# An antibody Fv against a bacterial ribosome-associated protein

The starting design is an antibody Fv whose loops sit across a lysine- and arginine-rich face of its target, a bacterial ribosome-associated protein. Nothing here is measured: the structures and binding effects are all computational predictions.

Target sequence: MSEFTLNSGDEYIELYKVLKAEGMTSAGAEAKHAIAEGLVLVNNEVETRKRKKLLPGDLVSFNGETVKIVAAQ

Starting design: VH: QVQLVQSGAEVKKPGASVKVSCKASGYTFTHYDIEWVRQAPRQGLEWMGEIDPSRGDTRLNQKFKDRVTMTRDTSTSTVYMELSSLRSEDTAVYYCARGNAVLGLDYWGQGTLVTVSS VL: DIVMTQTPLSLSVTPGQPASISCRSSQSLDEDDDDSDLYWYLHKPGQPPQLLIYEVSNRASGVPDRFSGSGSGTDFTLKISRVEAEDVGVYYCMQAGQYPYTFGGGTKVEIK

This is the structural model for those sequences.
Amino acid sequence: MSEFTLNSGDEYIELYKVLKAEGMTSAGAEAKHAIAEGLVLVNNEVETRKRKKLLPGDLVSFNGETVKIVAAQ
Amino acid sequence: QVQLVQSGAEVKKPGASVKVSCKASGYTFTHYDIEWVRQAPRQGLEWMGEIDPSRGDTRLNQKFKDRVTMTRDTSTSTVYMELSSLRSEDTAVYYCARGNAVLGLDYWGQGTLVTVSS
Amino acid sequence: DIVMTQTPLSLSVTPGQPASISCRSSQSLDEDDDDSDLYWYLHKPGQPPQLLIYEVSNRASGVPDRFSGSGSGTDFTLKISRVEAEDVGVYYCMQAGQYPYTFGGGTKVEIK
């Protein structure tokens, strides 16, 4: 399980940006449409909001990969 | 089959508050944001904010931030928008709409007329 | 806030003739490798707004093919190839690329 570390000063990141940053999708359009189609899970539940706020401790799953959001150190 | 049904018209005096409800059906309530948009007489559409029903967190138009509260009740699939310290310029039709990541505001409630008069 | 400016404010169109509505944003709506979050709505009297076009150029379900959207950057256009009586109403563009979401001022379309 990979981790995504929030930038210093950020309280959250939007879901589609995590998919892009972790390379879980190849393009931003792919991320938005995968989310809208119900292919992405947040905390093991279908998430269809591309700008879902992801907080420390949240899990993002797509295509067999899972990433945990962690706070900046 | 997606349906958003809003509460009825309200008449309020300046300084009061109004709480408009929006009951959702025909889809999984917690999977989509609910957006609030208003239209004052002879004016255009104005986005007020949105609520994520799964966690209850919101994004509010800063114009309304101190006066608007959005809540939800997942057991009844209902969201609420409360606007406080009403002024005559708050007279408007208030709409709820479902937020879709691709389609935008794809389904709209019927609208709720709020009239603020002394 | 992104300001959306629509022109013209109103159109009076002979039935069967084309119409064109312009929407200009105060900032570019371009996104890296993604369609812009630019939408068109029709608001008919006595009804809530209805979605016509999403992501610049895609027709929503049930929208006739006489409606088409185009544009990029700051300049967007809605075209109606042949205006019909049921097309009367106020047309709004909306951006949802950043908060707050903002609408254009509207373009009233009438039949003359």

Binder residues are labelled heavy or light, and unlabelled residues belong to the target. Numbering runs sequentially along each chain.

Heavy D33 and heavy D52 form salt bridges with R49, in the target's basic loop from R49 to K53, while heavy R59 pairs with E14. Acidic light-chain residues meet K32, K50 and R51, and heavy V102 rests against the helix bearing K32 and A36. Each round is compared with the reference, the best design so far, and mutations carry forward only where stated.

## Heavy CDR1 and CDR2 along the basic loop

Round 1 makes heavy R59Q, and predicted affinity is lower. Arginine pairs with E14 and hydrogen-bonds to the R51 backbone, whereas glutamine only hydrogen-bonds to K53. The salt bridge from heavy R55 to D58 also goes. Arginine's contacts apparently outweigh the cost of lying beside the positive K53.

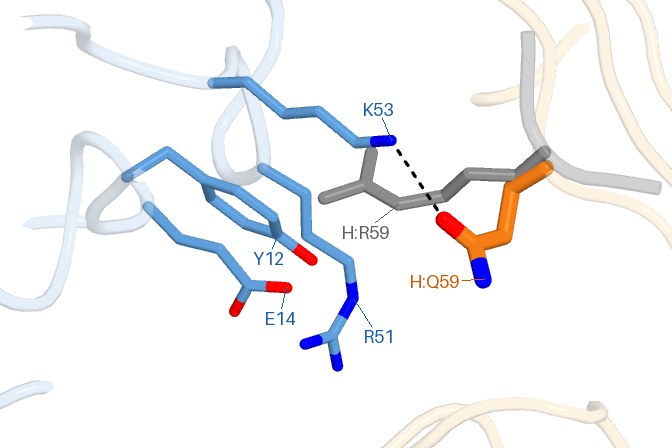
Heavy R59Q near E14, R51 and K53, with the old side chain gray, the new one orange and target residues blue. The close-ups each come from a single predicted structure, whose polar contacts are dashed; a bond that most other predictions lack is treated as absent in the text.

With heavy H31R in round 2, predicted affinity is higher. Like histidine, arginine lies against V46 and hydrogen-bonds through its backbone to T48. A backbone hydrogen bond appears between light D33 and G28, but the local contacts do not explain the gain. This variant becomes the reference.

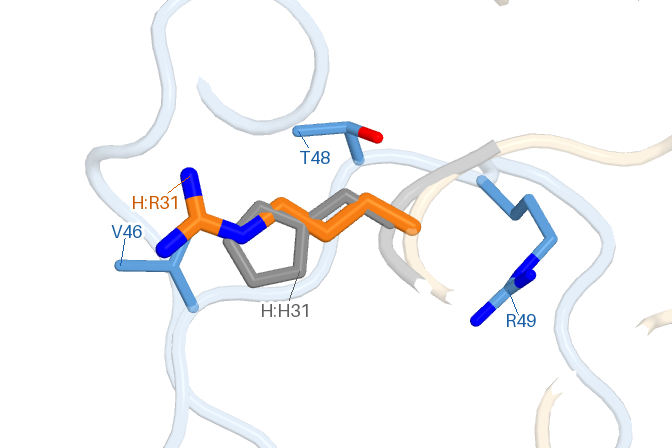
Heavy H31R beside V46, T48 and R49.

Round 3, heavy D52E + heavy R55F, gives much lower predicted affinity. The longer glutamate keeps the salt bridge to R49 but loses that to K52. Phenylalanine merely grazes K52, giving up arginine's bonds to D58 and the K53 backbone. Either mutation could be responsible, since a polar network depends on reach as well as charge.

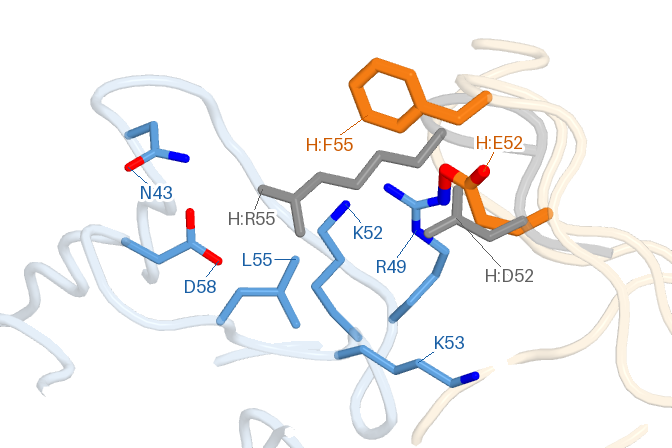
Heavy D52E + heavy R55F among R49, K52, K53 and D58.

Heavy D52K + heavy S54P follows in round 4, and predicted affinity is far lower. The variant cannot be placed reliably on the target, so its contacts are unknown. Both original residues bond to R49 and K52; lysine would probably repel these, and proline lacks serine's hydroxyl.

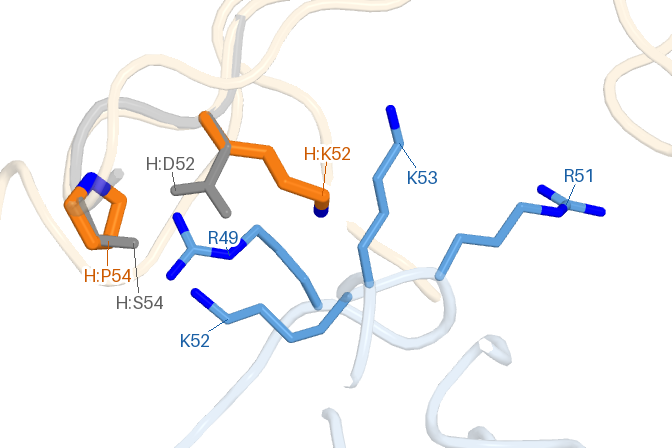
Heavy D52K + heavy S54P laid onto the reference pose, near R49 and K52.

## The light chain and the flanks of the basic loop

For heavy Y32R + light D34E in round 5, predicted affinity is lower. The heavy-chain mutation trades packing on T48 for a hydrogen bond to it. Light D34 lies against G28, A29 and K32 and pairs with that lysine, but glutamate retains only the G28 contact. This looser fit against the helix is a plausible cause, though it is not isolated.

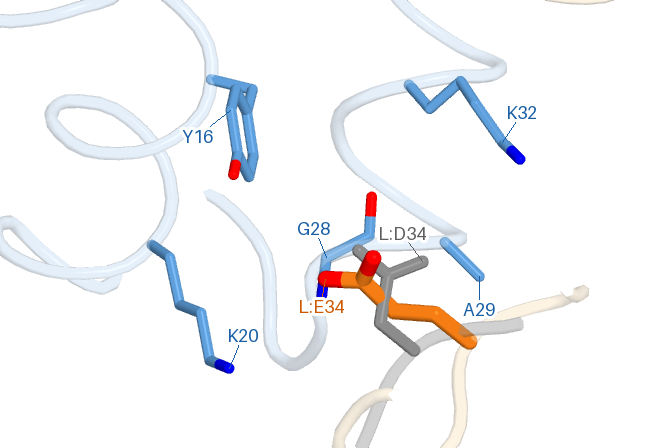
Light D34E with G28, A29 and K32.

Round 6 combines heavy R59N + light Y101P, and predicted affinity is much lower. Asparagine, like glutamine earlier, bonds to K53 and loses E14 and R51. Light Y101 only brushes R51, and proline makes no lasting contact, but it may also distort the loop. Elsewhere, light D34 switches its salt bridge from K32 to K20.

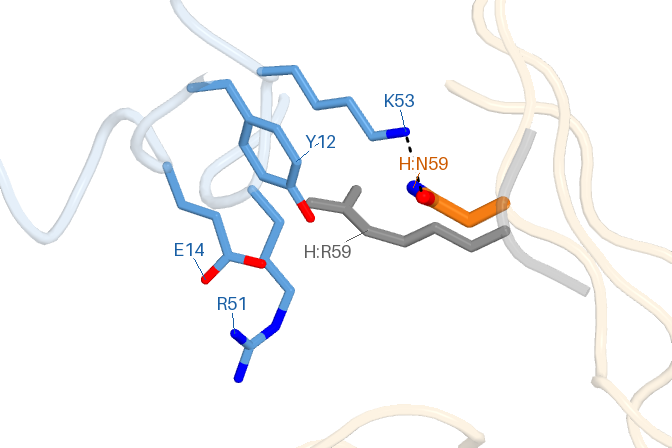
Heavy R59N with E14, R51 and K53.

## Heavy CDR3 and light CDR1 at the helix

Heavy V102I, in round 7, leaves predicted affinity about the same. Isoleucine keeps valine's packing against K32 and A36 but loses H33, so the extra carbon seems to offer nothing here. The reference keeps valine.

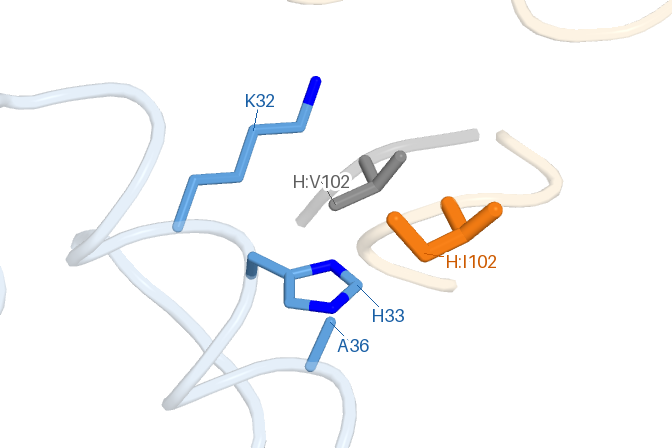
Heavy V102I beside K32, H33 and A36.

Round 8 introduces heavy A101L + light D37E, and predicted affinity is higher. Alanine touches only K50, while leucine also reaches K32, I35 and A36. Light E37 keeps the aspartate's salt bridges to K50 and R51 but, in this model, not to K32. Leucine probably helps by covering nonpolar surface, which includes the hydrocarbon stems of the lysines. Both mutations enter the reference.

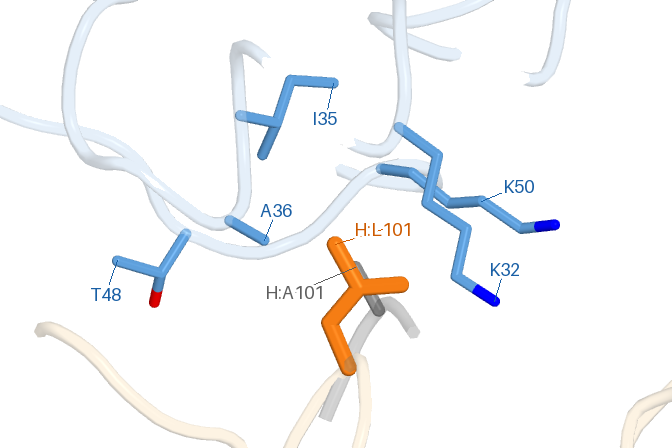
Heavy A101L among K32, I35, A36 and K50.

In round 9, light D30V + light D34M yields higher predicted affinity. Light position 30 has no stable target contact before or after. Methionine gives up the salt bridge to K32 but extends the packing from A29 and K32 to Y16 and G28, while light E31 gains bonds to Y16 and R51. A flexible nonpolar side chain appears to suit this patch, although the credit cannot be divided. Both mutations carry forward.

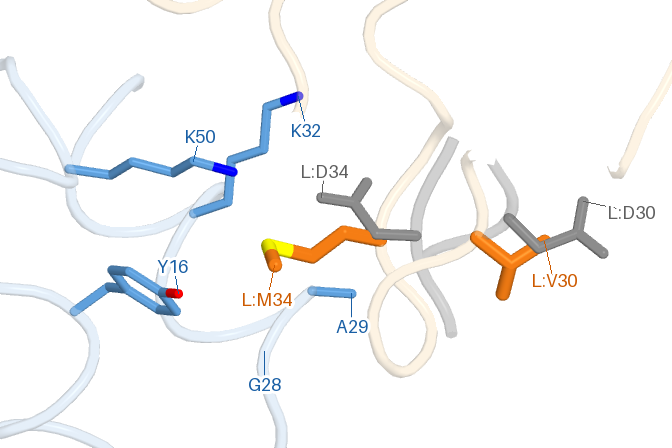
Light D30V + light D34M, shown with Y16, G28, A29 and K32.

## The heavy chain around R49 and E14

Round 10 tests heavy Y32P + heavy D33G, and predicted affinity is far lower. No dependable model of the complex emerges. The tyrosine has only a glancing contact with R49, but the aspartate forms a salt bridge with it that glycine cannot. Adjacent proline and glycine may also reshape the loop.

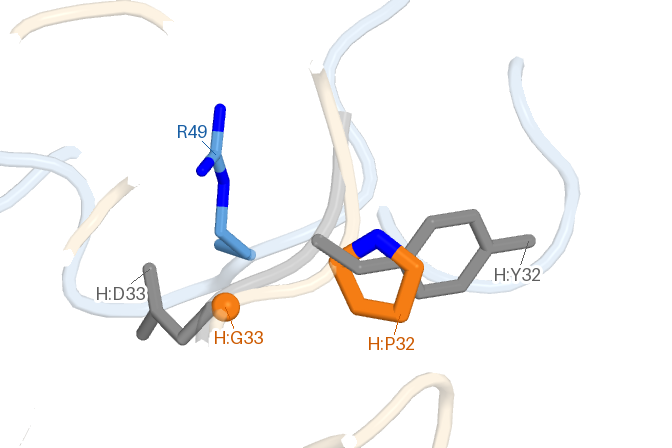
Heavy Y32P + heavy D33G laid onto the reference pose, beside R49.

With heavy D33E + heavy R59D in round 11, predicted affinity is much lower. Glutamate touches R49 without the former salt bridge. Heavy D59 pairs with K53 but forfeits E14 and the R51 backbone. Turning a nearby repulsion into an attraction seems insufficient to offset these losses.

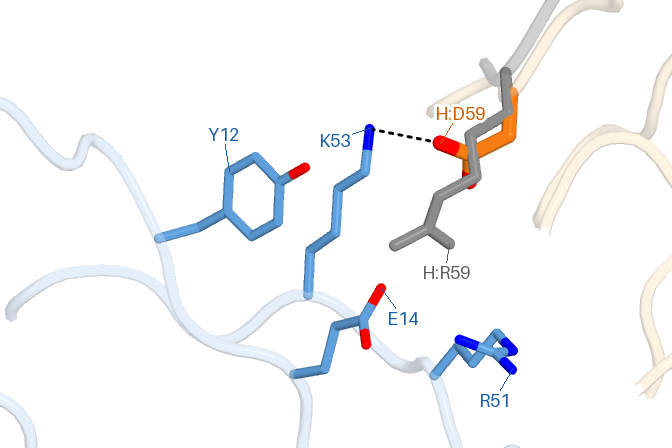
Heavy R59D near E14, R51 and K53.

## Light CDR3 and CDR1 around R51

Round 12 makes light G97T, with essentially unchanged predicted affinity. This position hydrogen-bonds to R51 through its backbone, which threonine does too, and that may explain the tolerance. Glycine stays in the reference.

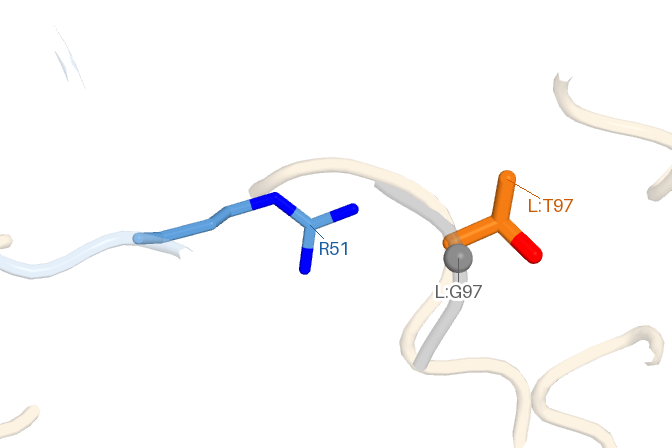
Light G97T next to R51.

After light E31L + light D32Q in round 13, predicted affinity stays roughly level. Leucine loses the glutamate's bonds to Y16, K50 and R51, and glutamine exchanges a salt bridge with K20 for packing against Y16. These charge pairs may barely repay the cost of shedding water, or the mutations may offset each other. Neither is kept.

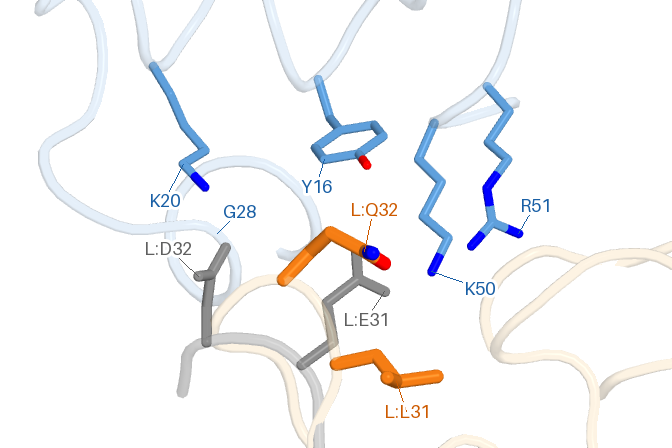
Light E31L + light D32Q with Y16, K20, K50 and R51.

## The helix surface around K32

Heavy L101W + light M34T, in round 14, gives much lower predicted affinity. Tryptophan, though larger than leucine, loses I35, and threonine keeps only K32 from methionine's patch. Shape seems to matter more than bulk, but either mutation could dominate.

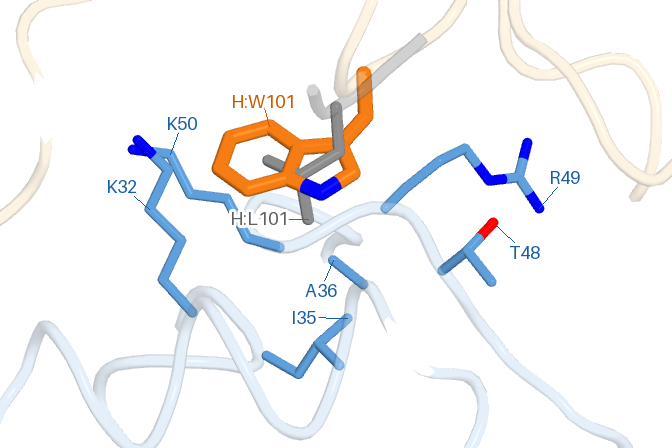
Heavy L101W among K32, I35, A36 and K50.

Round 15 pairs heavy L101A + light G97T, and predicted affinity is lower. Alanine loses leucine's contacts with K32, I35, A36 and K50, and only skims T48 and R49. Threonine retains the backbone bond to R51. Because light G97T alone is neutral on this same reference, the drop most likely comes from removing leucine.

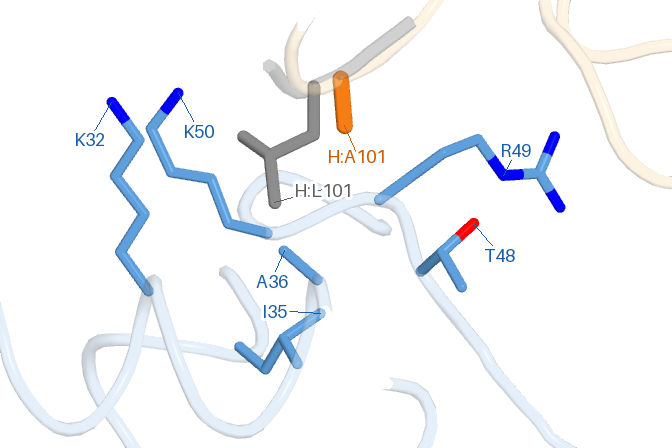
Heavy L101A with K32, I35, A36, T48, R49 and K50.

## The whole interface

The best design is the reference from round 9, carrying heavy H31R + heavy A101L + light D30V + light D34M + light D37E. Its predicted affinity is much higher than the starting design's, and its interface is modelled with confidence.

Final design: VH: QVQLVQSGAEVKKPGASVKVSCKASGYTFTRYDIEWVRQAPRQGLEWMGEIDPSRGDTRLNQKFKDRVTMTRDTSTSTVYMELSSLRSEDTAVYYCARGNLVLGLDYWGQGTLVTVSS VL: DIVMTQTPLSLSVTPGQPASISCRSSQSLVEDDMDSELYWYLHKPGQPPQLLIYEVSNRASGVPDRFSGSGSGTDFTLKISRVEAEDVGVYYCMQAGQYPYTFGGGTKVEIK

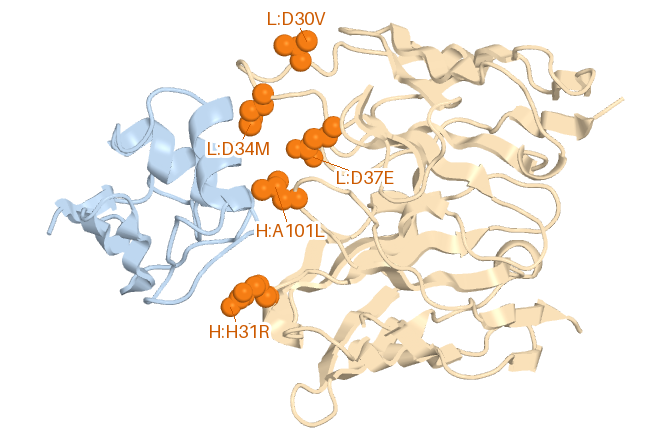
The final complex, with the target pale blue, the binder pale orange and side chains that differ from the start as orange spheres.

Along the basic loop, the predictions favor precisely placed charges: short aspartates at heavy 33 and heavy 52 facing R49, the latter also reaching K52, and arginine at heavy 59 pairing with E14. Heavy S54 and heavy R55 support this network, and arginine is preferred to histidine at heavy 31. Against the helix, they favor well-fitted nonpolar side chains: leucine at heavy 101 and, less certainly, methionine at light 34, with an acidic residue retained nearby at light 37.

Heavy 102 and light 31, 32 and 97 tolerate the mutations tried. The predictions argue against replacing heavy R59 with shorter polar residues or shrinking heavy L101. On the evidence of paired mutations only, they also disfavor lengthening, removing or reversing the acids at heavy 33 and heavy 52, placing proline in the contact loops, and swapping the leucine and methionine for tryptophan and threonine.